# Fitting a helical minibinder to a NUDIX hydrolase

The site on this NUDIX hydrolase from Hominifimenecus microfluidus poses a mixed chemical problem. Arginines and a lysine lie among aromatic and aliphatic side chains, spread over strands, loops and a helix, and a small two-helix binder has to accommodate charged and greasy groups together. All structures and outcomes here come from computation and have no experimental confirmation.

Target sequence: MELLDKKGRTEAEFLASYDKNRYEKPSVAADIVVFSTVRATDKSESYQVLLVRRGGHPFLGQYALPGGFVEPDETVEDAVSRELREETGVTTGKGYRKVTPQLLNVYSKPDRDPRMRVMSLAYVAVVNAAEVKVKAGDDAAEAGWFRINMTRTAINRESGVITYHLELTREDICLSANLDYRRWYGVLTDNEEWTLHDSEGLAFDHAKIIAEAFKKWQRMT

Starting binder: MSIKEYLEEIFEEVKRLYDILLIEYSEYIDNKSGDDYDEILDIFKEMIREFRKIFRVLDRLIARV

Modelled complex:
């Protein structure tokens, strides 16, 4: 089938002449919110998220979600599976008892990464903490579970905005953030918007990713 | 006022009521401590579905007048 365009080119001829570098391209990261539950001695449940301490700039020494850049020869789902296994030892799959990470959202604010234009495709996985190998085999041993505490601090009924304070704690480390949440009518599903006001100890906009994931997880239960 | 303008005003009022419903729903979820069947949660979800139906009907009517 040899359809020609207005310049008389076949598809092969068009593709051969195409300047794929005409525009700068954003890099794509896959970030993973890894949740687990912990039961206290009084049988109450608490929720925790896996974070990794950054060994380099930007945000050196701060905590981030496990993740990394998507390579040219893999899908984002392949990158998620690779990063999850590398950071936790957890394998993904479609079988019973296999973990299947789910797409949470795309985080595309232009300046979220101070190095360059980076878009994050964030995924969520719920795992059994006993099956995660964050301390064994790691060079740095800088990954750990942080207990999640998210508290509503304000409601503005006129604007429809709810304000939350997020705290993530592990031993003597306390990470925090303040965020606004809004939900309003959308044609397919409602619109939901998280706005990160400030964060302490968390890299990039990862506090926003964690807050959004946690509230969706709570709402589903 | 034209019929279209009246319908657009009705749409805005329904939006205001819906925003209130969404805040109350979010507050209820935030304060909930149970893990079993919750009839009130189901009623909130039903109310959300009914409001969304009203929006869809209003959009169709406004587009035609």
């Amino acid at each position: 089938m040899e359809l020609l365009d207005k310049k008389g080119r076949t598809e092969a001829e068009f593709l051969a002449s195409y300047d794929k570098n005409r525009y700068e391209k954003p890099s794509v990261a896959a970030d993973i919110v890894v949740f687990s539950t912990v039961r206290a001695t009084d049988k109450s449940e608490s929720y925790q998220v896996l974070l990794v301490r950054r060994g380099g700039h930007p945000f050196l020494g701060q905590y981030a979600l496990p993740g990394g850049f998507v390579e040219p020869d893999e899908t984002v789902e392949d990158a998620v599976s690779r990063e999850l296994r590398e950071e936790t030892g957890v394998t993904t799959g479609k079988g019973y008892r296999k973990v299947t990470p789910q797409l949470l959202n795309v985080y595309s604010k232009p300046d979220r990464d101070p190095r360059m234009r980076v878009m994050s495709l964030a995924y969520v996985a719920v795992v059994n903490a006993a099956e995660v190998k964050v301390k064994a085999g790691d060079d740095a041993a800088e990954a750990g579970w942080f207990r999640i505490n998210m508290t509503r601090t304000a409601i503005n009924r006129e604007s429809g905005v709810i304000t939350y304070h997020l705290e993530l704690t592990r031993e003597d480390i306390c990470l925090s953030a303040n965020l606004d949440y809004r939900r309003w009518y959308g044609v397919l599903t409602d619109n939901e918007e998280w706005t990160l006001h400030d964060s302490e100890g968390l890299a990039f906009d990862h506090a926003k990713i964690i807050a959004e994931a946690f509230k969706k997880w709570q709402r589903m239960t | 006022m034209s019929i279209k303008e009246y319908l657009e005003e009705i749409f805005e009022e329904v939006k205001r009521l819906y925003d209130i419903l969404l805040i109350e729903y979010s507050e209820y979820i935030d304060n909930k401590s149970g893990d079993d069947y919750d009839e009130i949660l189901d009623i909130f979800k039903e109310m959300i579905r009914e409001f969304r139906k009203i929006f869809r009907v209003l959009d169709r009517l406004i587009a035609r007048v």

Each variant is built on the incumbent, the best design so far, and compared with it. The first incumbent is the starting binder, which has no reliable placement on the target.

## 1. Asp19Ala, Glu27Asn, Arg52Glu

With these swaps, predicted binding deteriorates. Two acids leave helix 1 and a charge reverses on helix 2, but neither design docks convincingly, so contacts offer no explanation.

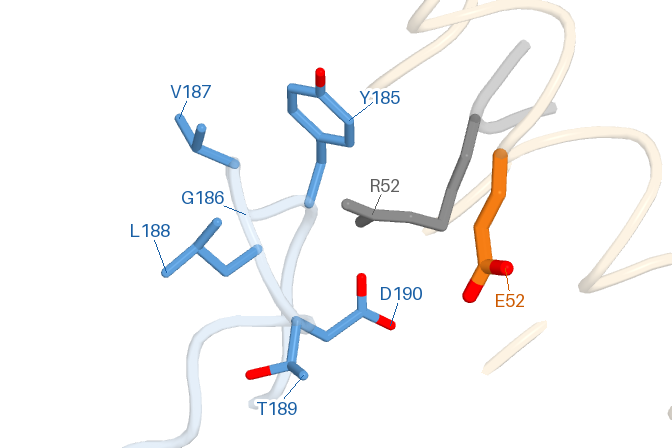
Arg52Glu by target residues Tyr185 to Asp190, with the old side chain gray, the new one orange and the target's residues blue. Only one of the repeated predictions is pictured each time, with dashes for its possible hydrogen bonds; a bond that most other predictions lack is treated as absent in the text.

## 2. Tyr18Asn, Arg52Leu

This variant seems, in the model, to bind less strongly than the incumbent. Helix 1 loses a ring and helix 2 a positive charge, and the placement remains uncertain.

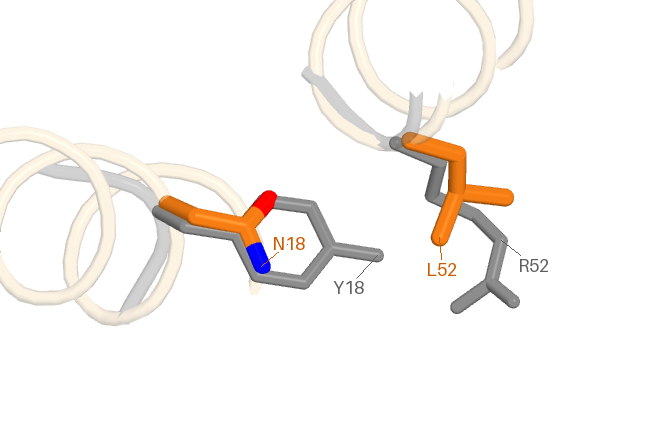
Tyr18Asn and Arg52Leu, with the old binder laid onto the new pose and no target residue near enough to draw.

## 3. Glu24Gln, Phe55Trp

Under these swaps, computed affinity goes down. Neutralizing an acid on helix 1 and enlarging a ring on helix 2 yields no dependable pose to interpret.

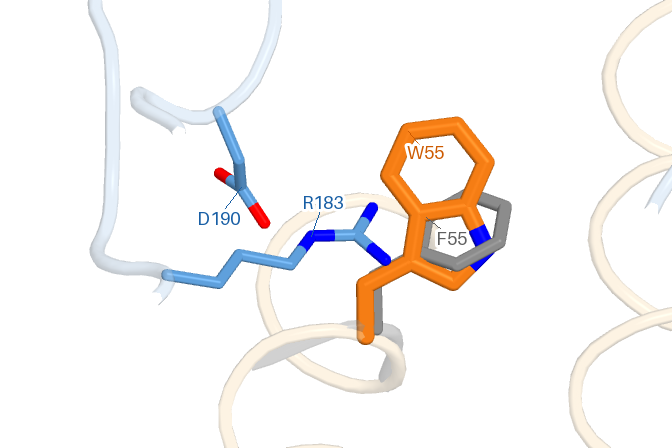
Phe55Trp near target Arg183 and Asp190, with the old binder laid onto the new pose.

## 4. Arg52Gln, Arg56Tyr

All told, this variant is predicted to bind more weakly. Helix 2 gives up two positive charges without settling on the target, and the starting binder stays.

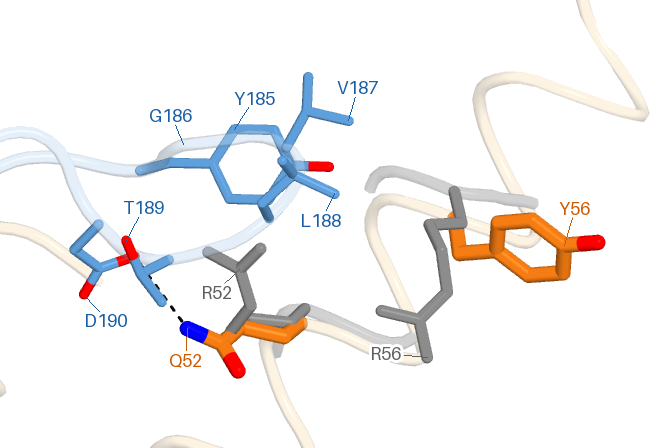
Arg52Gln and Arg56Tyr by target residues Tyr185 to Asp190.

## 5. Asp19Asn, Asp59Glu

With these installed, the design is expected to prove a superior binder, and it becomes the incumbent. A definite pose emerges. On helix 2, Glu59 rests against target Tyr185 and hydrogen-bonds to it, while Asn19 on helix 1 grazes target Arg183 and Trp184. Glutamate's longer reach may help, though the two swaps cannot be separated.

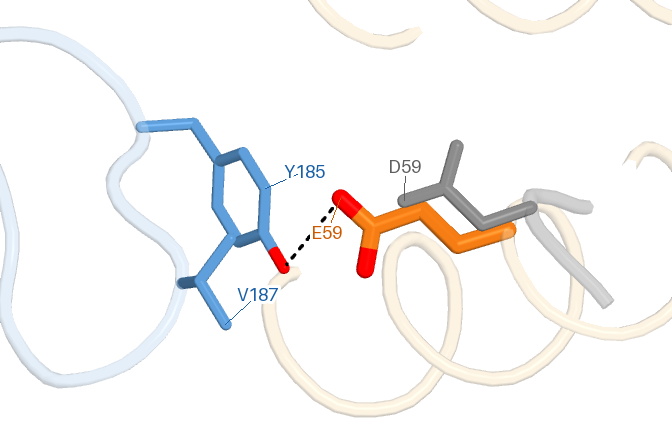
Asp59Glu beside target Tyr185 and Val187.

## 6. Ile23Ser, Asp30Tyr

My guess from the prediction is that these swaps greatly weaken binding. In the incumbent's helix 1, Ile23 nestles among target Ile155, Arg157, Gly160 and Ile162. Asp30 forms salt bridges with target Arg152 and Lys215 and a hydrogen bond with Tyr164. Serine offers little nonpolar surface and tyrosine no charge, so either could account for the pose dissolving.

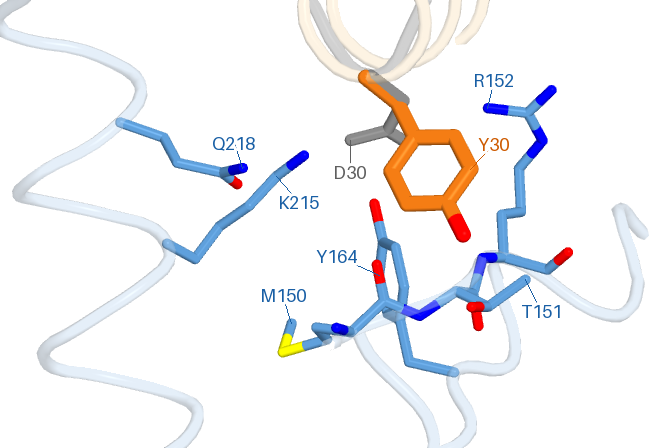
Asp30Tyr near target Arg152, Tyr164 and Lys215, with the variant laid onto the earlier design's pose.

## 7. Tyr18Phe, Glu27Leu

Here modelled binding deteriorates sharply. The binder's Tyr18 lies against target Tyr185 and hydrogen-bonds to Asp190, while Glu27 pairs with target Arg152 and Arg157. The variant removes both polar groups and no longer docks reliably. The missing hydroxyl is one plausible cause, but it is not tested alone.

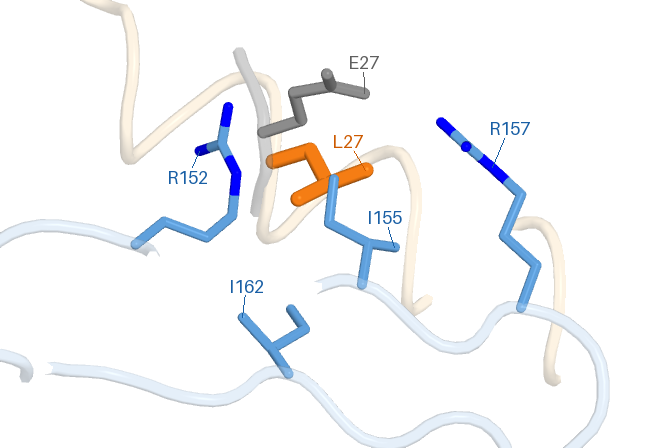
Glu27Leu among target Arg152, Ile155, Arg157 and Ile162.

## 8. Leu22Val, Asn31Glu, Lys53Arg

It seems from the prediction that this variant binds far less strongly. On helix 1, Leu22 leans on target Arg183 and Asn31 hydrogen-bonds to target Arg152; Lys53 on helix 2 has no lasting partner. The pose becomes uncertain, perhaps because valine is shorter than leucine and less suited to a helix.

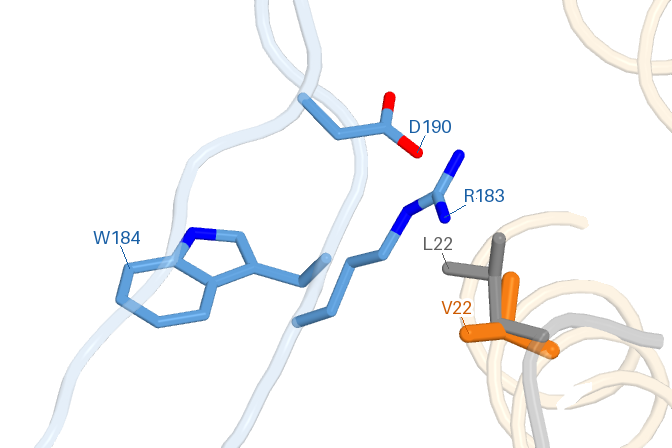
Leu22Val beside target Arg183, Trp184 and Asp190.

## 9. Ile23Leu, Ile29Phe, Arg56Lys

Under these swaps, predicted affinity goes up, and all three carry forward. Leu23 occupies the same patch as isoleucine did. Phe29 extends its predecessor's contact with target Arg219 to Gln218, plausibly because a ring covers more of that helix. Lys56 drops a faint contact with target Tyr185.

Elsewhere, the binder's Lys15 meets Tyr185, and Asn19 settles against Trp184 and hydrogen-bonds to the Tyr185 backbone. The binder's Arg52 and Glu59 lose some close contact with that loop. No single swap can claim the gain.

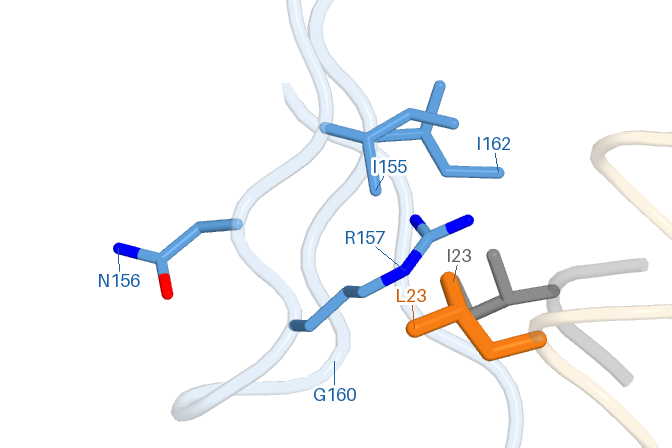
Ile23Leu among target Ile155, Arg157, Gly160 and Ile162.

## 10. Leu22Phe, Asp30Lys, Phe55Val

All told, this variant is computed to bind much more weakly, and its placement is lost. Leu22 fits against target Arg183, Trp184 and Asp190, where a ring may be too bulky. Lys30 would bring positive charge to target Arg152 and Lys215, and Val55 removes the ring that lies on target Tyr185.

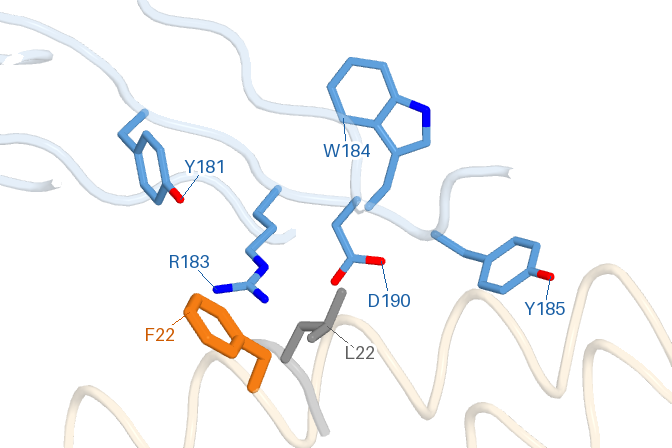
Leu22Phe near target Arg183, Trp184 and Asp190.

## 11. Glu24Val, Asp30Asn, Arg52Tyr

With these installed, the design is predicted to be a far inferior binder. Glu24 pairs with target Arg157, and Asp30 with Arg152 and Lys215. From helix 2, Arg52 pairs with target Asp190 and hydrogen-bonds to the backbone of Gly186, Val187 and Leu188. Removing all three charges probably explains why no firm pose survives.

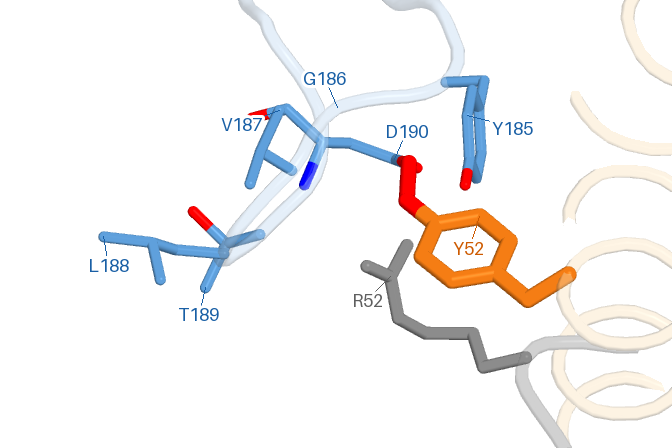
Arg52Tyr by the target loop from Tyr185 to Asp190.

## 12. Tyr18Trp, Phe55Tyr, Glu59Gln

My reading of the model is that these swaps severely weaken binding. All three original residues touch target Tyr185: Tyr18 and Phe55 with their rings, Glu59 through a hydrogen bond. The variant has no dependable pose, suggesting that even chemically similar replacements, made together, upset the fit around this tyrosine.

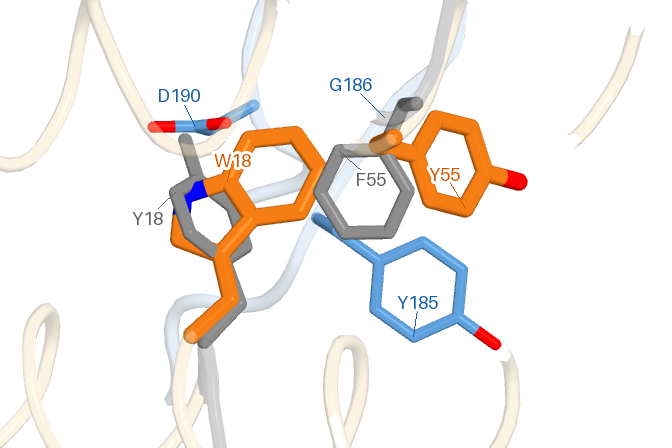
Tyr18Trp and Phe55Tyr near target Tyr185, Gly186 and Asp190.

## 13. Ser26Asp, Leu61Met

For this pair, predicted binding improves, and both swaps are kept. Ser26 on helix 1 only brushes target Ile162 and Tyr181, whereas Asp26 forms salt bridges with target Arg183 and Arg219. Position 61 on helix 2 stays out of the interface, so the new carboxylate is the likelier cause. The binder's Arg52 loses its hydrogen bond to the target's Leu188 backbone.

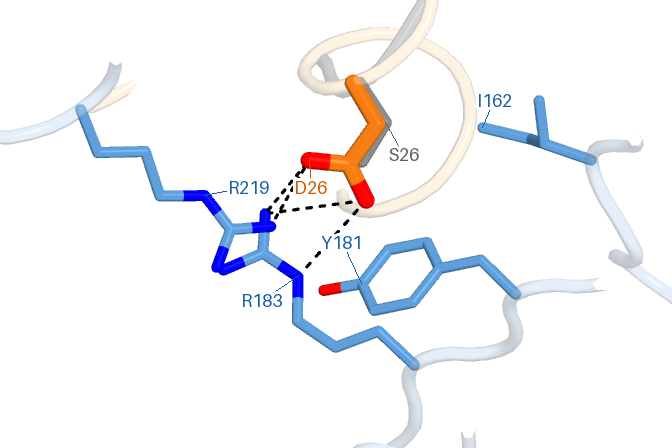
Ser26Asp among target Ile162, Tyr181, Arg183 and Arg219.

## 14. Tyr6Lys, Glu8Gln, Leu22Val

This variant appears, by computation, to bind far less strongly than the incumbent. Binder positions 6 and 8 have no steady target partner before or after. Val22 retains target Arg183 but loses leucine's contacts with Trp184 and Asp190, which echoes variant 8 and points to insufficient reach. The binder's Asp35 also comes near target Glu45, a likely repulsion, although Arg52 regains its bond to Leu188.

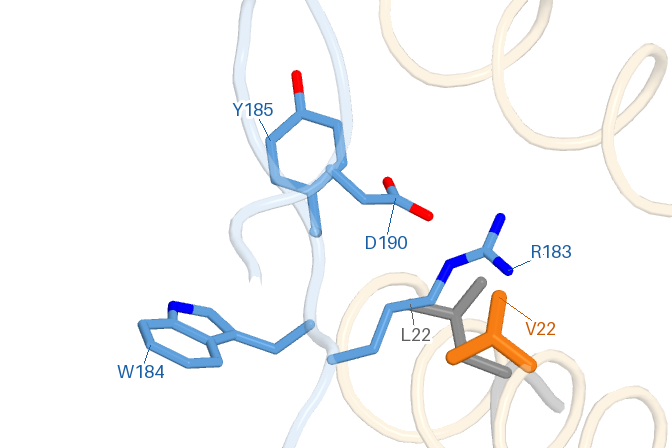
Leu22Val beside target Arg183, Trp184, Tyr185 and Asp190.

## 15. Glu27Met, Asp30Val, Arg52Leu

Under these swaps, modelled affinity drops steeply and the pose is lost. Nonpolar side chains cannot reproduce the salt bridges from Glu27 to target Arg157, Asp30 to Arg152 and Lys215, or Arg52 to Asp190. Replacing Asp30 again accompanies a large loss, though always alongside other swaps.

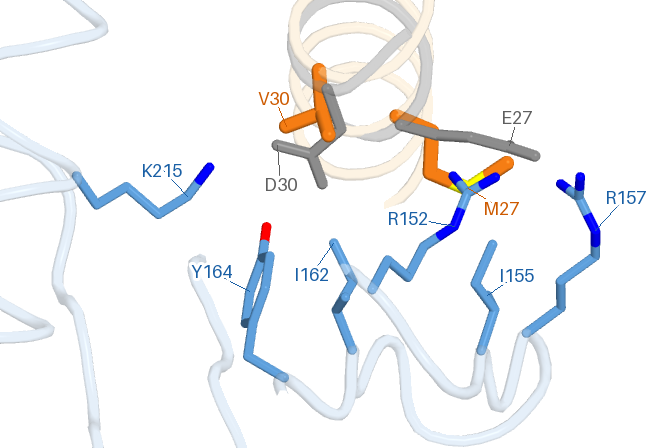
Glu27Met and Asp30Val near target Arg152, Ile155, Arg157, Tyr164 and Lys215.

## 16. Arg16Glu, Glu27Ile, Asn31Glu

All told, this variant is predicted to bind more strongly, and it takes over as incumbent. Glu31 turns a hydrogen bond with target Arg152 into a salt bridge. Ile27 gives up the pairing with target Arg157 but keeps the contact with Ile155 and the backbone hydrogen bond to Arg152. Position 16 has no steady target contact, and the binder's Leu23 slips off Ile155.

The new salt bridge may offset the lost one. Evidently position 27 can do without an acid here, so the losses in variants 7 and 15 may owe more to their other swaps. The same goes for Asn31Glu in variant 8.

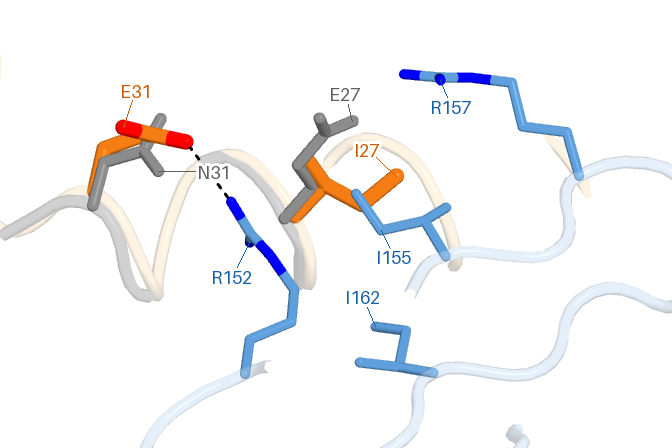
Glu27Ile and Asn31Glu near target Arg152, Ile155, Arg157 and Ile162.

## 17. Arg49Ala, Glu50Ala

With these installed, the design is expected to be a roughly equivalent binder. Neither helix 2 position engages the target steadily before or after, which fits the result. The incumbent stays.

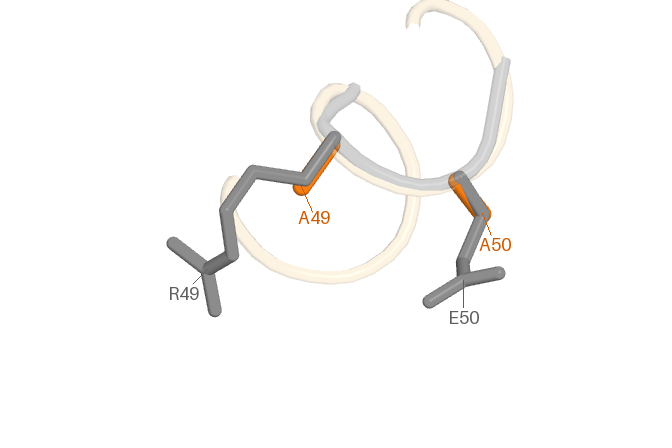
Arg49Ala and Glu50Ala, with no target residue near enough to draw.

## What this target wants

The best design is variant 16, which combines the swaps of variants 5, 9, 13 and 16. It has a confidently modelled interface and is predicted to bind far better than the start.

Final binder: MSIKEYLEEIFEEVKELYNILLLEYDIYFDEKSGDDYDEILDIFKEMIREFRKIFKVLERMIARV

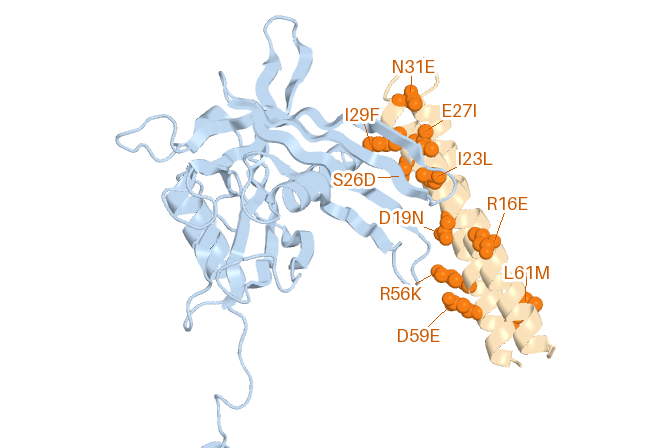
The whole final complex, with the target pale blue, the binder pale orange and side chains that differ from the start as orange spheres.

The predictions favor acids along helix 1 facing the target's positive charges: Glu24 at Arg157, Asp26 at Arg183 and Arg219, Asp30 at Arg152 and Lys215, and Glu31 at Arg152. Between them they favor nonpolar side chains, with leucine at 22 against Arg183 and Trp184, leucine or isoleucine at 23 by Ile162, isoleucine at 27 on Ile155, and phenylalanine at 29 on Gln218 and Arg219.

Target Tyr185 anchors the other end, surrounded by the binder's Phe11, Lys15, Tyr18, Phe55 and Glu59, with Asn19 bonding to its backbone. Neighboring Asp190 takes a hydrogen bond from the binder's Tyr18 and a salt bridge from Arg52, which also holds the loop backbone.

Because the swaps come in groups, the cautions are inferences. The predictions disfavor replacing Asp30, shrinking or enlarging Leu22, removing the charge of Arg52, and altering the rings around Tyr185. Binder positions 49 and 50 appear to tolerate alanine but offer no predicted gain from it.